Interviewer: The target is a VOC domain-containing protein, or possibly one domain of it: MEKLIHSILAVFPTPNIEETAKYYNEVMGFRMVKYLDVKEPHICLYRDRVEIILTKANSEKIYTNRELYGYGEDSYFITDNQEALQNEFISKGAKIVRPLHITDYNNLEFVLEDIDGRWIAFGMKQK

The starting nanobody, numbered sequentially like the target, is: QVQLQESGGGLVQPGGSLRLSCAASGSNVSFDSMGWYRQPPGKQREWVATINKSGNPQYADSVKGRFAISRDNAKNTVYLQMNDLKPEDTAVYYCNAADLYGSSWGQGTQVTVSS

Predicted starting complex, target first:
Amino acid sequence: MEKLIHSILAVFPTPNIEETAKYYNEVMGFRMVKYLDVKEPHICLYRDRVEIILTKANSEKIYTNRELYGYGEDSYFITDNQEALQNEFISKGAKIVRPLHITDYNNLEFVLEDIDGRWIAFGMKQK
Amino acid sequence: QVQLQESGGGLVQPGGSLRLSCAASGSNVSFDSMGWYRQPPGKQREWVATINKSGNPQYADSVKGRFAISRDNAKNTVYLQMNDLKPEDTAVYYCNAADLYGSSWGQGTQVTVSS
Repeated sequence: MEKLIHSILAVFPTPNIEETAKYYNEVMGFRMVKYLDVKEPHICLYRDRVEIILTKANSEKIYTNRELYGYGEDSYFITDNQEALQNEFISKGAKIVRPLHITDYNNLEFVLEDIDGRWIAFGMKQK
Repeated sequence: QVQLQESGGGLVQPGGSLRLSCAASGSNVSFDSMGWYRQPPGKQREWVATINKSGNPQYADSVKGRFAISRDNAKNTVYLQMNDLKPEDTAVYYCNAADLYGSSWGQGTQVTVSS
């Protein structure tokens, strides 16, 4: 039986798509493809099987889940290489706001804050 | 504000043992997770172990089977029992405590494994 939903990608609005793309490239190792000479300029970011689309926000400030709702990450990326990934991000200058920890629902994860203030978690439930 | 205070570091011979402690104090000391990091000489800080409120631990591969993390929630204290110590375990060991809003670090305690 053919699957009808194949995958998901994140769409991240940002005040400055080139500046945010540079951060994702240099700090988090995403490769970028720029679509700047089009009606709606955007940049696609790729790493492994993950895609993020950066779009131009109509605001200088990105309001996060923490700010609007009192808690929460703005995105959760699934990885079983949490230690190696955190080490890479730290070596490239990432702001780690919650270093590797294990949650009460048994996720081993860490959380970074991106250039726009988003909290992005990287983790996986442990067996 | 929260303060984390490590203790128990020192000089030990290869194959020896040490027990580190980290006590949390301050006005808001309820943490989802507590853990240990270390910074070897000339290297970046690396994760060692973490433990949740229920006492479920996770370990870095380099210490699995040799180190044991535990916590005492009534005392807001996390422990690291380090056995079969090797020269590669020489580092400053840092306590970290995390909640929904971020994390706090201790100032570190030196562990030196040397003949």

Designer: All structures and binding outcomes here are computed predictions, not measurements.

Interviewer: Is the mutant with D32Y in CDR1 and L100I in CDR3 a predicted improvement or a regression?

Designer: Neither; it performs on par, so the starting design remains the template. Tyr32 makes no lasting contact, and Ile100 only grazes the target's Arg98 and Trp119, as leucine does. The binder's Lys53 gains a salt bridge to target Asp104, with no net benefit.

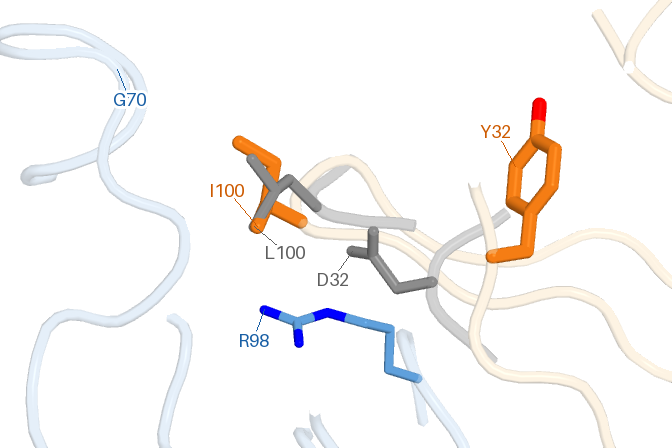
L100I and D32Y near target Gly70 and Arg98, with old side chains gray, new ones orange and target residues blue. In every panel, a dashed line is a polar contact in that particular model; the text goes by what most predictions agree on, which may be fewer bonds.

Interviewer: Any predicted binding penalty from S54K in CDR2 with S103G in CDR3?

Designer: Yes, a penalty. The template's Ser54 merely brushes target Asp104, but its Ser103 hydrogen-bonds to the backbone of target Val97. Glycine removes the hydroxyl and loosens the loop, which may matter, though the mutant has no reliable pose to inspect.

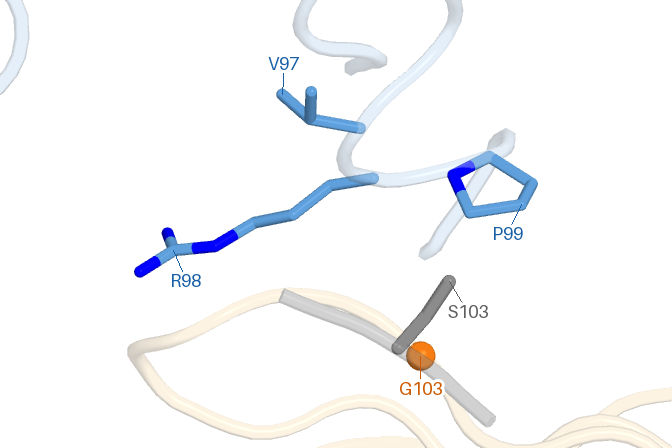
S103G beside target Val97, Arg98 and Pro99.

Interviewer: Is N52W in CDR2 with N96V in CDR3 harmful or helpful?

Designer: Very harmful, by prediction, and the binder's placement becomes uncertain. Its Asn52 normally nestles against target Ile102, Thr103 and Asp104, hydrogen-bonding to the Thr103 backbone, while its Asn96 touches target Pro99. Tryptophan may be too bulky, but either swap could be responsible.

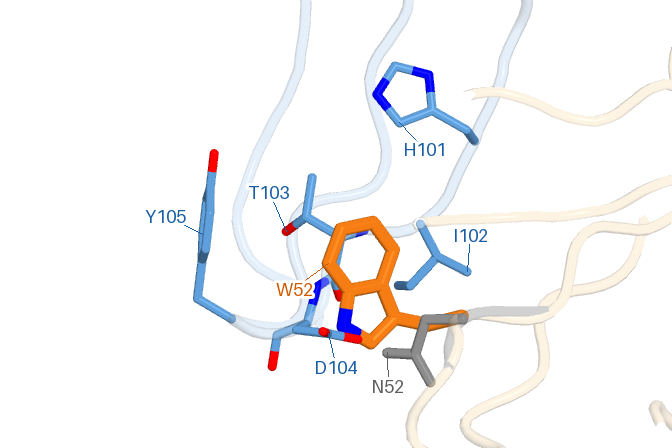
N52W laid onto the earlier pose, by target Ile102, Thr103 and Asp104.

Interviewer: Does N52D with G102A in CDR3 improve on the template or regress?

Designer: It is a large predicted regression, without a trustworthy pose. Aspartate matches asparagine's size, but cannot donate a hydrogen bond and brings negative charge near target Asp104. Alanine could also disturb the loop where the binder's Gly102 skims target Val97, Arg98 and Trp119.

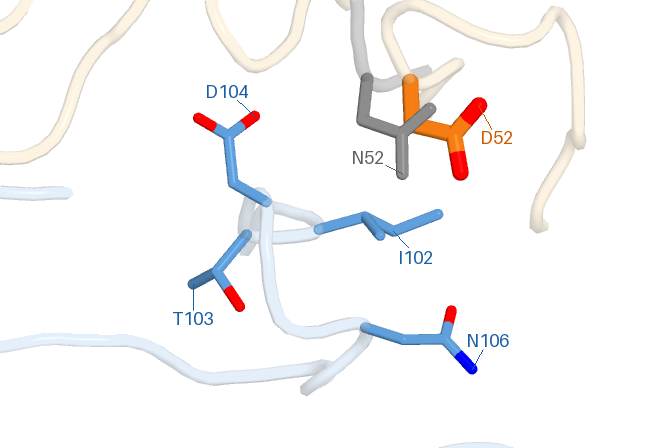
N52D near target Ile102, Thr103 and Asp104.

Interviewer: Is there a cost to N52Y with L100I?

Designer: Yes, a heavy predicted cost, and no settled pose. L100I is tolerated alongside D32Y, so suspicion falls on Tyr52. I infer that the site beside target Thr103 suits a small, neutral amide better than a ring or an acid.

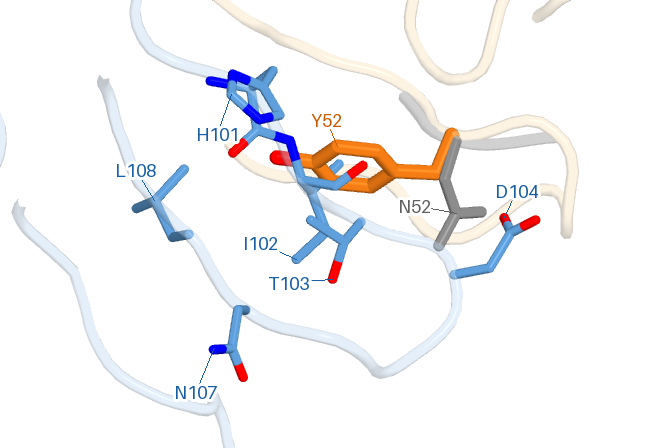
N52Y laid onto the earlier pose, by target Ile102, Thr103 and Asp104.

Interviewer: Do A98V and L100R, both in CDR3, hurt or help?

Designer: They help greatly in the prediction, and this mutant becomes the template. The binder's Ala98 has no steady contact, whereas valine reaches target Arg98 and His101. Arg100 trades leucine's glancing contacts for packing against target Tyr71, whose ring suits arginine's flat, charged end. The binder's Gln44 also gains contact with target Ile90 and a hydrogen bond to the Ser91 backbone. Neither swap can take sole credit.

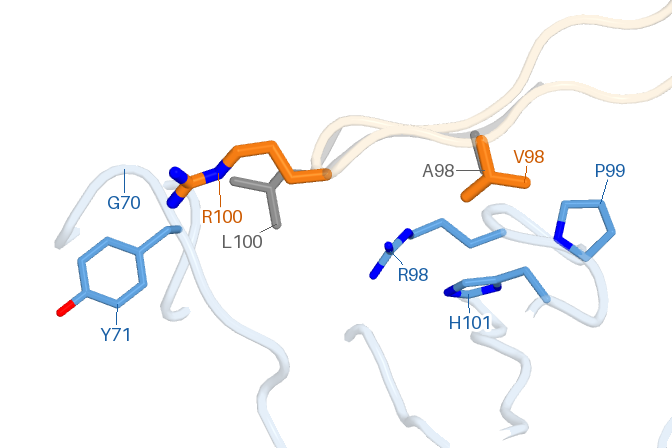
L100R and A98V with target Tyr71, Arg98 and His101.

Interviewer: Is Q58K in CDR2 with S103N a step forward or back?

Designer: Neither; predicted binding is on par, and the template stays. Lys58 keeps glutamine's contacts with target Leu108 and Gln126 but loses Ile102. Asn103 rests on target Pro99, as serine now does, and adds a hydrogen bond to the target's Val97 backbone. These changes may cancel, or each may matter little.

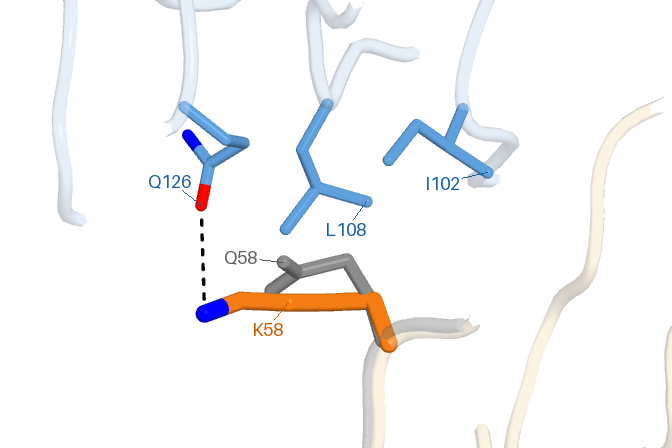
Q58K near target Ile102, Leu108 and Gln126.

Interviewer: Any penalty from S33R in CDR1 with V98L?

Designer: Yes, a large one is predicted, with no dependable pose. The template's Ser33 hydrogen-bonds to the backbone of target Ile102, and both it and Val98 lie against target His101. Enlarging both side chains plausibly crowds that histidine.

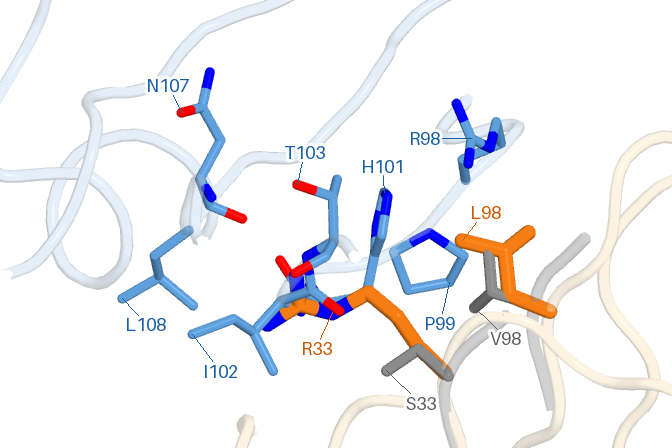
V98L and S33R laid onto the earlier pose, around target Arg98, His101 and Ile102.

Interviewer: Is N96T with S103D harmful or helpful?

Designer: Very harmful, the prediction suggests. Thr96 loses asparagine's faint contact with target Pro99, while Asp103 still touches that proline, a poor partner for a charge. Farther away, the binder's Gln44 lets go of target Ser91, and its Asp32 sits near the like-charged target Asp104.

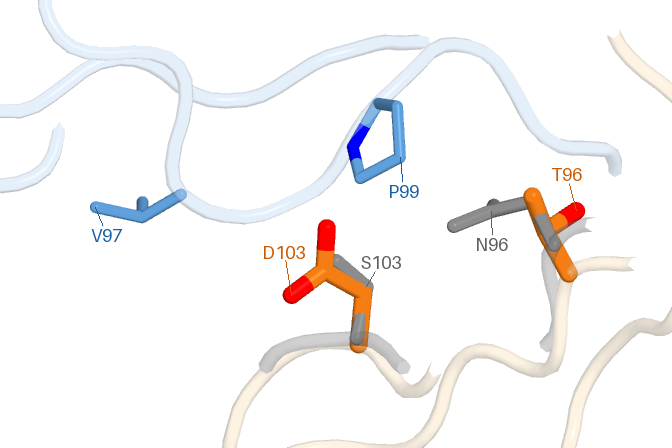
S103D and N96T near target Val97 and Pro99.

Interviewer: How does N96S with G102M compare with the template?

Designer: It is a predicted regression. Both original residues touch the target lightly, and neither replacement holds a contact. Methionine's length finds no partner, and losing glycine's flexibility may strain CDR3.

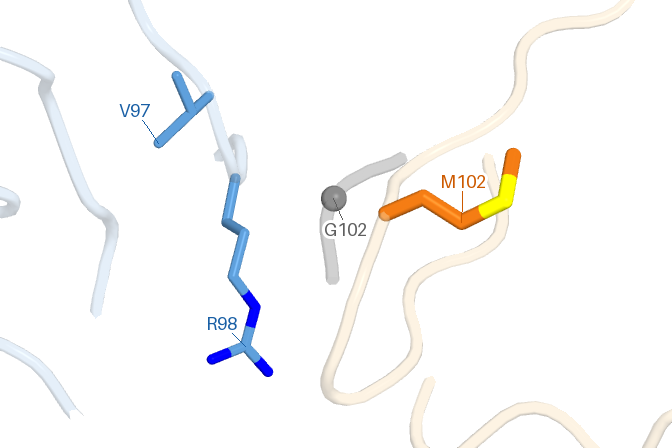
G102M near target Val97 and Arg98.

Interviewer: Do S33D and V98I carry a binding penalty?

Designer: Yes, a large predicted one, which the local contacts don't explain. Asp33 keeps serine's interactions, and Ile98 adds target Pro99 to valine's. Elsewhere, the binder's Gln44, Asn52 and Gln58 lose contact with target Ile90, Thr103 and Gln126, respectively, so the larger residues may spoil the overall fit.

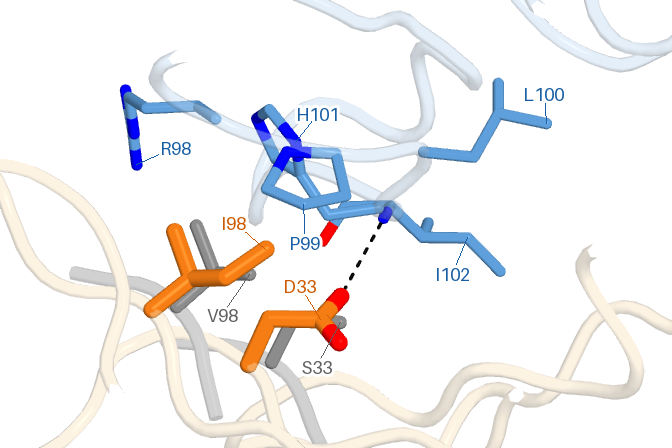
V98I and S33D by target Arg98, Pro99, His101 and Ile102.

Interviewer: Does N96L with S103Y hurt or help?

Designer: Neither, according to the prediction, so the template stands. Leu96 sits more firmly against target Pro99. Tyr103 spreads over target Val97 and Pro99 and hydrogen-bonds to the target's Ile96 backbone. But the binder's Tyr37 leaves that proline, and its Gln44 loses hydrogen bonds to target Asn87 and Ser91, perhaps offsetting the gains.

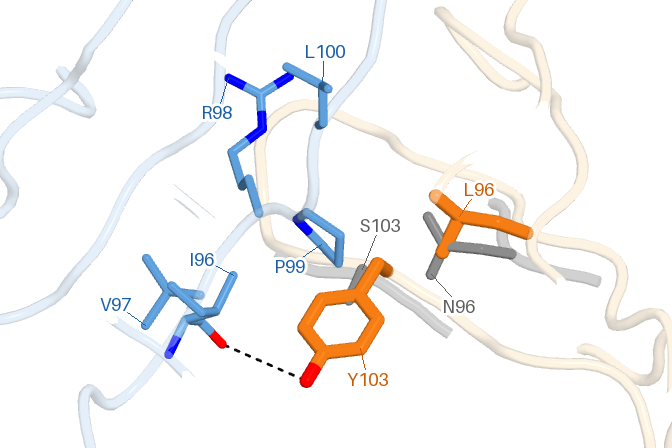
S103Y and N96L by target Ile96, Val97 and Pro99.

Interviewer: Is S33I with S54A an improvement or a regression?

Designer: A large predicted regression, with a shifted pose. Ile33 touches target Arg98, Pro99 and His101 but cannot supply serine's hydroxyl, and Ala54 loses touch with target Asp104. New backbone hydrogen bonds form, yet the binder's Tyr37 loses its bonds to target Gln86 and Leu100, and its Gln44 the bond to Asn87. The extra bulk may push the binder off those anchors.

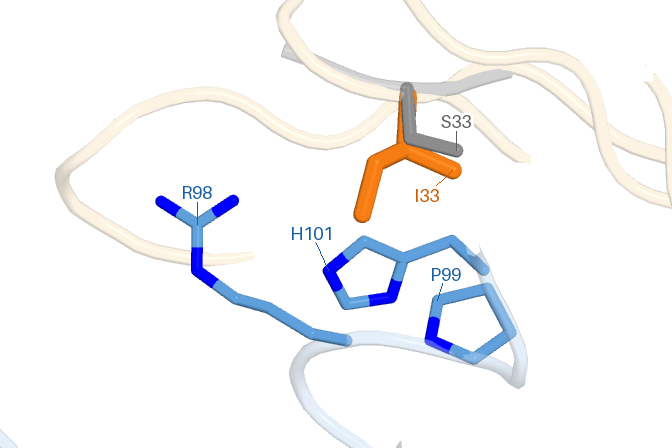
S33I by target Arg98, Pro99 and His101, with the old binder laid onto the new pose.

Interviewer: Any cost from S54D with V98F?

Designer: Yes, a steep predicted cost, and the pose is unresolved. Asp54 could repel target Asp104, and phenylalanine may not fit where valine meets target Arg98 and His101. Every mutant that enlarges the binder's Val98 has fared badly, though always with a second swap.

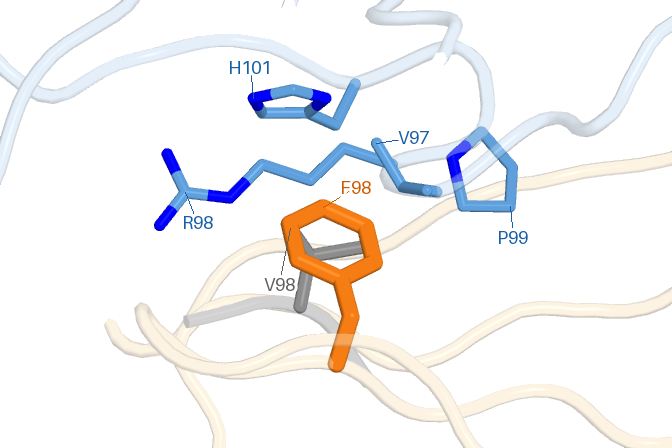
V98F near target Arg98, Pro99 and His101.

Interviewer: Are P57T in CDR2 and D99S in CDR3 harmful or helpful?

Designer: Neither, in the model, and they are not kept. Thr57 makes slight contact with target Ile102 as the binder's Gln58 loses it. Ser99 preserves aspartate's hydrogen bond to target Arg98, which uses the binder's backbone, so the acidic side chain appears dispensable.

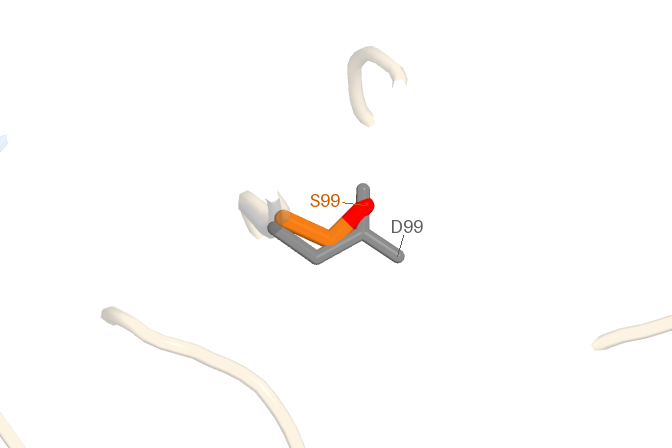
D99S, with no target residue close enough to be drawn.

Interviewer: Does D99H with G102V advance on the template or fall behind?

Designer: It is predicted to fall far behind. Neither new residue holds a contact. The backbone bond to target Arg98 passes to the binder's Arg100, while its Val98 loses that arginine and its Tyr37 loses the bond to target Gln86. CDR3 seems to rearrange, perhaps because branched valine cannot adopt glycine's backbone shape.

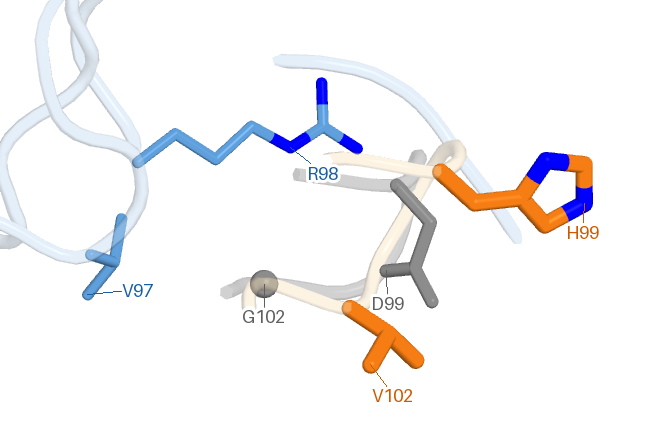
G102V and D99H near target Val97 and Arg98.

Interviewer: Any penalty from S54K with Q58A?

Designer: None; it's a predicted bonus, and this mutant becomes the template. Where serine only brushes target Asp104, Lys54 hydrogen-bonds to its backbone and brings a complementary charge. Ala58 gives up target Gln126 but still meets the hydrophobic Ile102 and Leu108. The credit can't be divided, though the earlier S54K setback now looks more attributable to S103G, allowing for the different template.

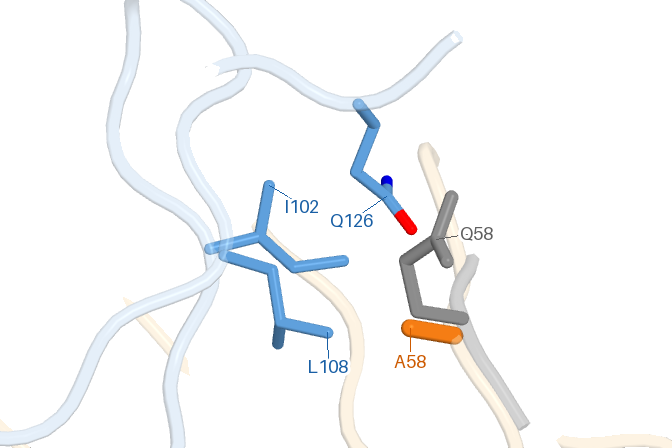
Q58A by target Ile102, Leu108 and Gln126.

Interviewer: Is N96V with S103N harmful or helpful?

Designer: Harmful, by prediction, so both are dropped. Val96 grazes target Pro99 just as asparagine does, and Asn103 again bonds to the target's Val97 backbone, so the contacts don't explain the loss. S103N is tolerated alongside Q58K, which tentatively implicates the valine.

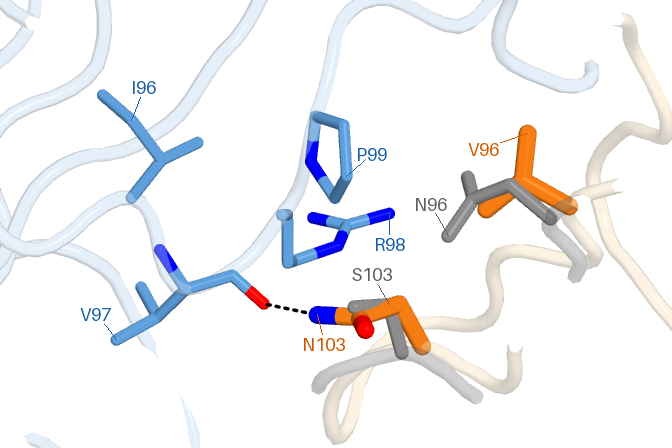
S103N and N96V by target Val97 and Pro99.

Interviewer: Which design is best overall?

Designer: The one carrying S54K, Q58A, A98V and L100R, with a confident modelled interface and far better predicted binding than the start: QVQLQESGGGLVQPGGSLRLSCAASGSNVSFDSMGWYRQPPGKQREWVATINKKGNPAYADSVKGRFAISRDNAKNTVYLQMNDLKPEDTAVYYCNAVDRYGSSWGQGTQVTVSS

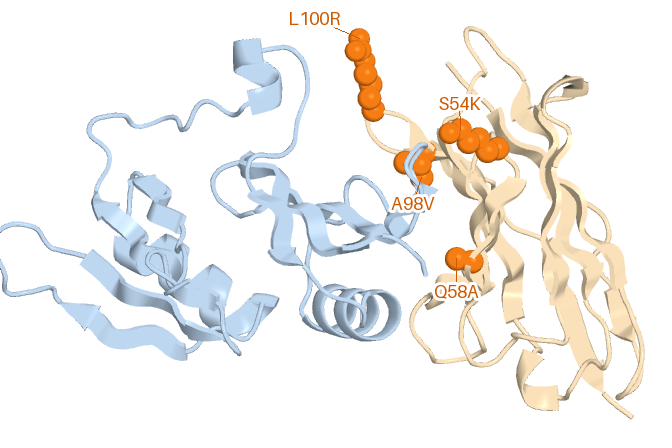
The final complex, with the target pale blue, the binder pale orange and the changed side chains as orange spheres.

Interviewer: What does this target want from a binder?

Designer: The predictions favor a close fit along its stretch from Arg98 to Asp104. On the binder, that means small Ser33 and neutral Asn52 bonding to the target backbone, Thr50 against target His101 and Ile102, and a valine-sized residue at 98. They also favor Arg100 against target Tyr71 and Lys54 by target Asp104, with alanine sufficient at binder position 58, though these swaps are only seen in pairs.

The binder's framework carries much of the rest. Its Tyr37 and Gln44 hydrogen-bond to the target helix bearing Gln86 and Asn87, while its Trp47 covers target Leu100 and Leu108 and its Trp105 meets target Pro99.

With the caution that every mutant has two swaps, the predictions argue against extra bulk at binder positions 33, 52 and 98, acids at 33, 52, 54 and 103, and replacing Gly102. Added local contacts seem to be worth little when the framework loses its grip.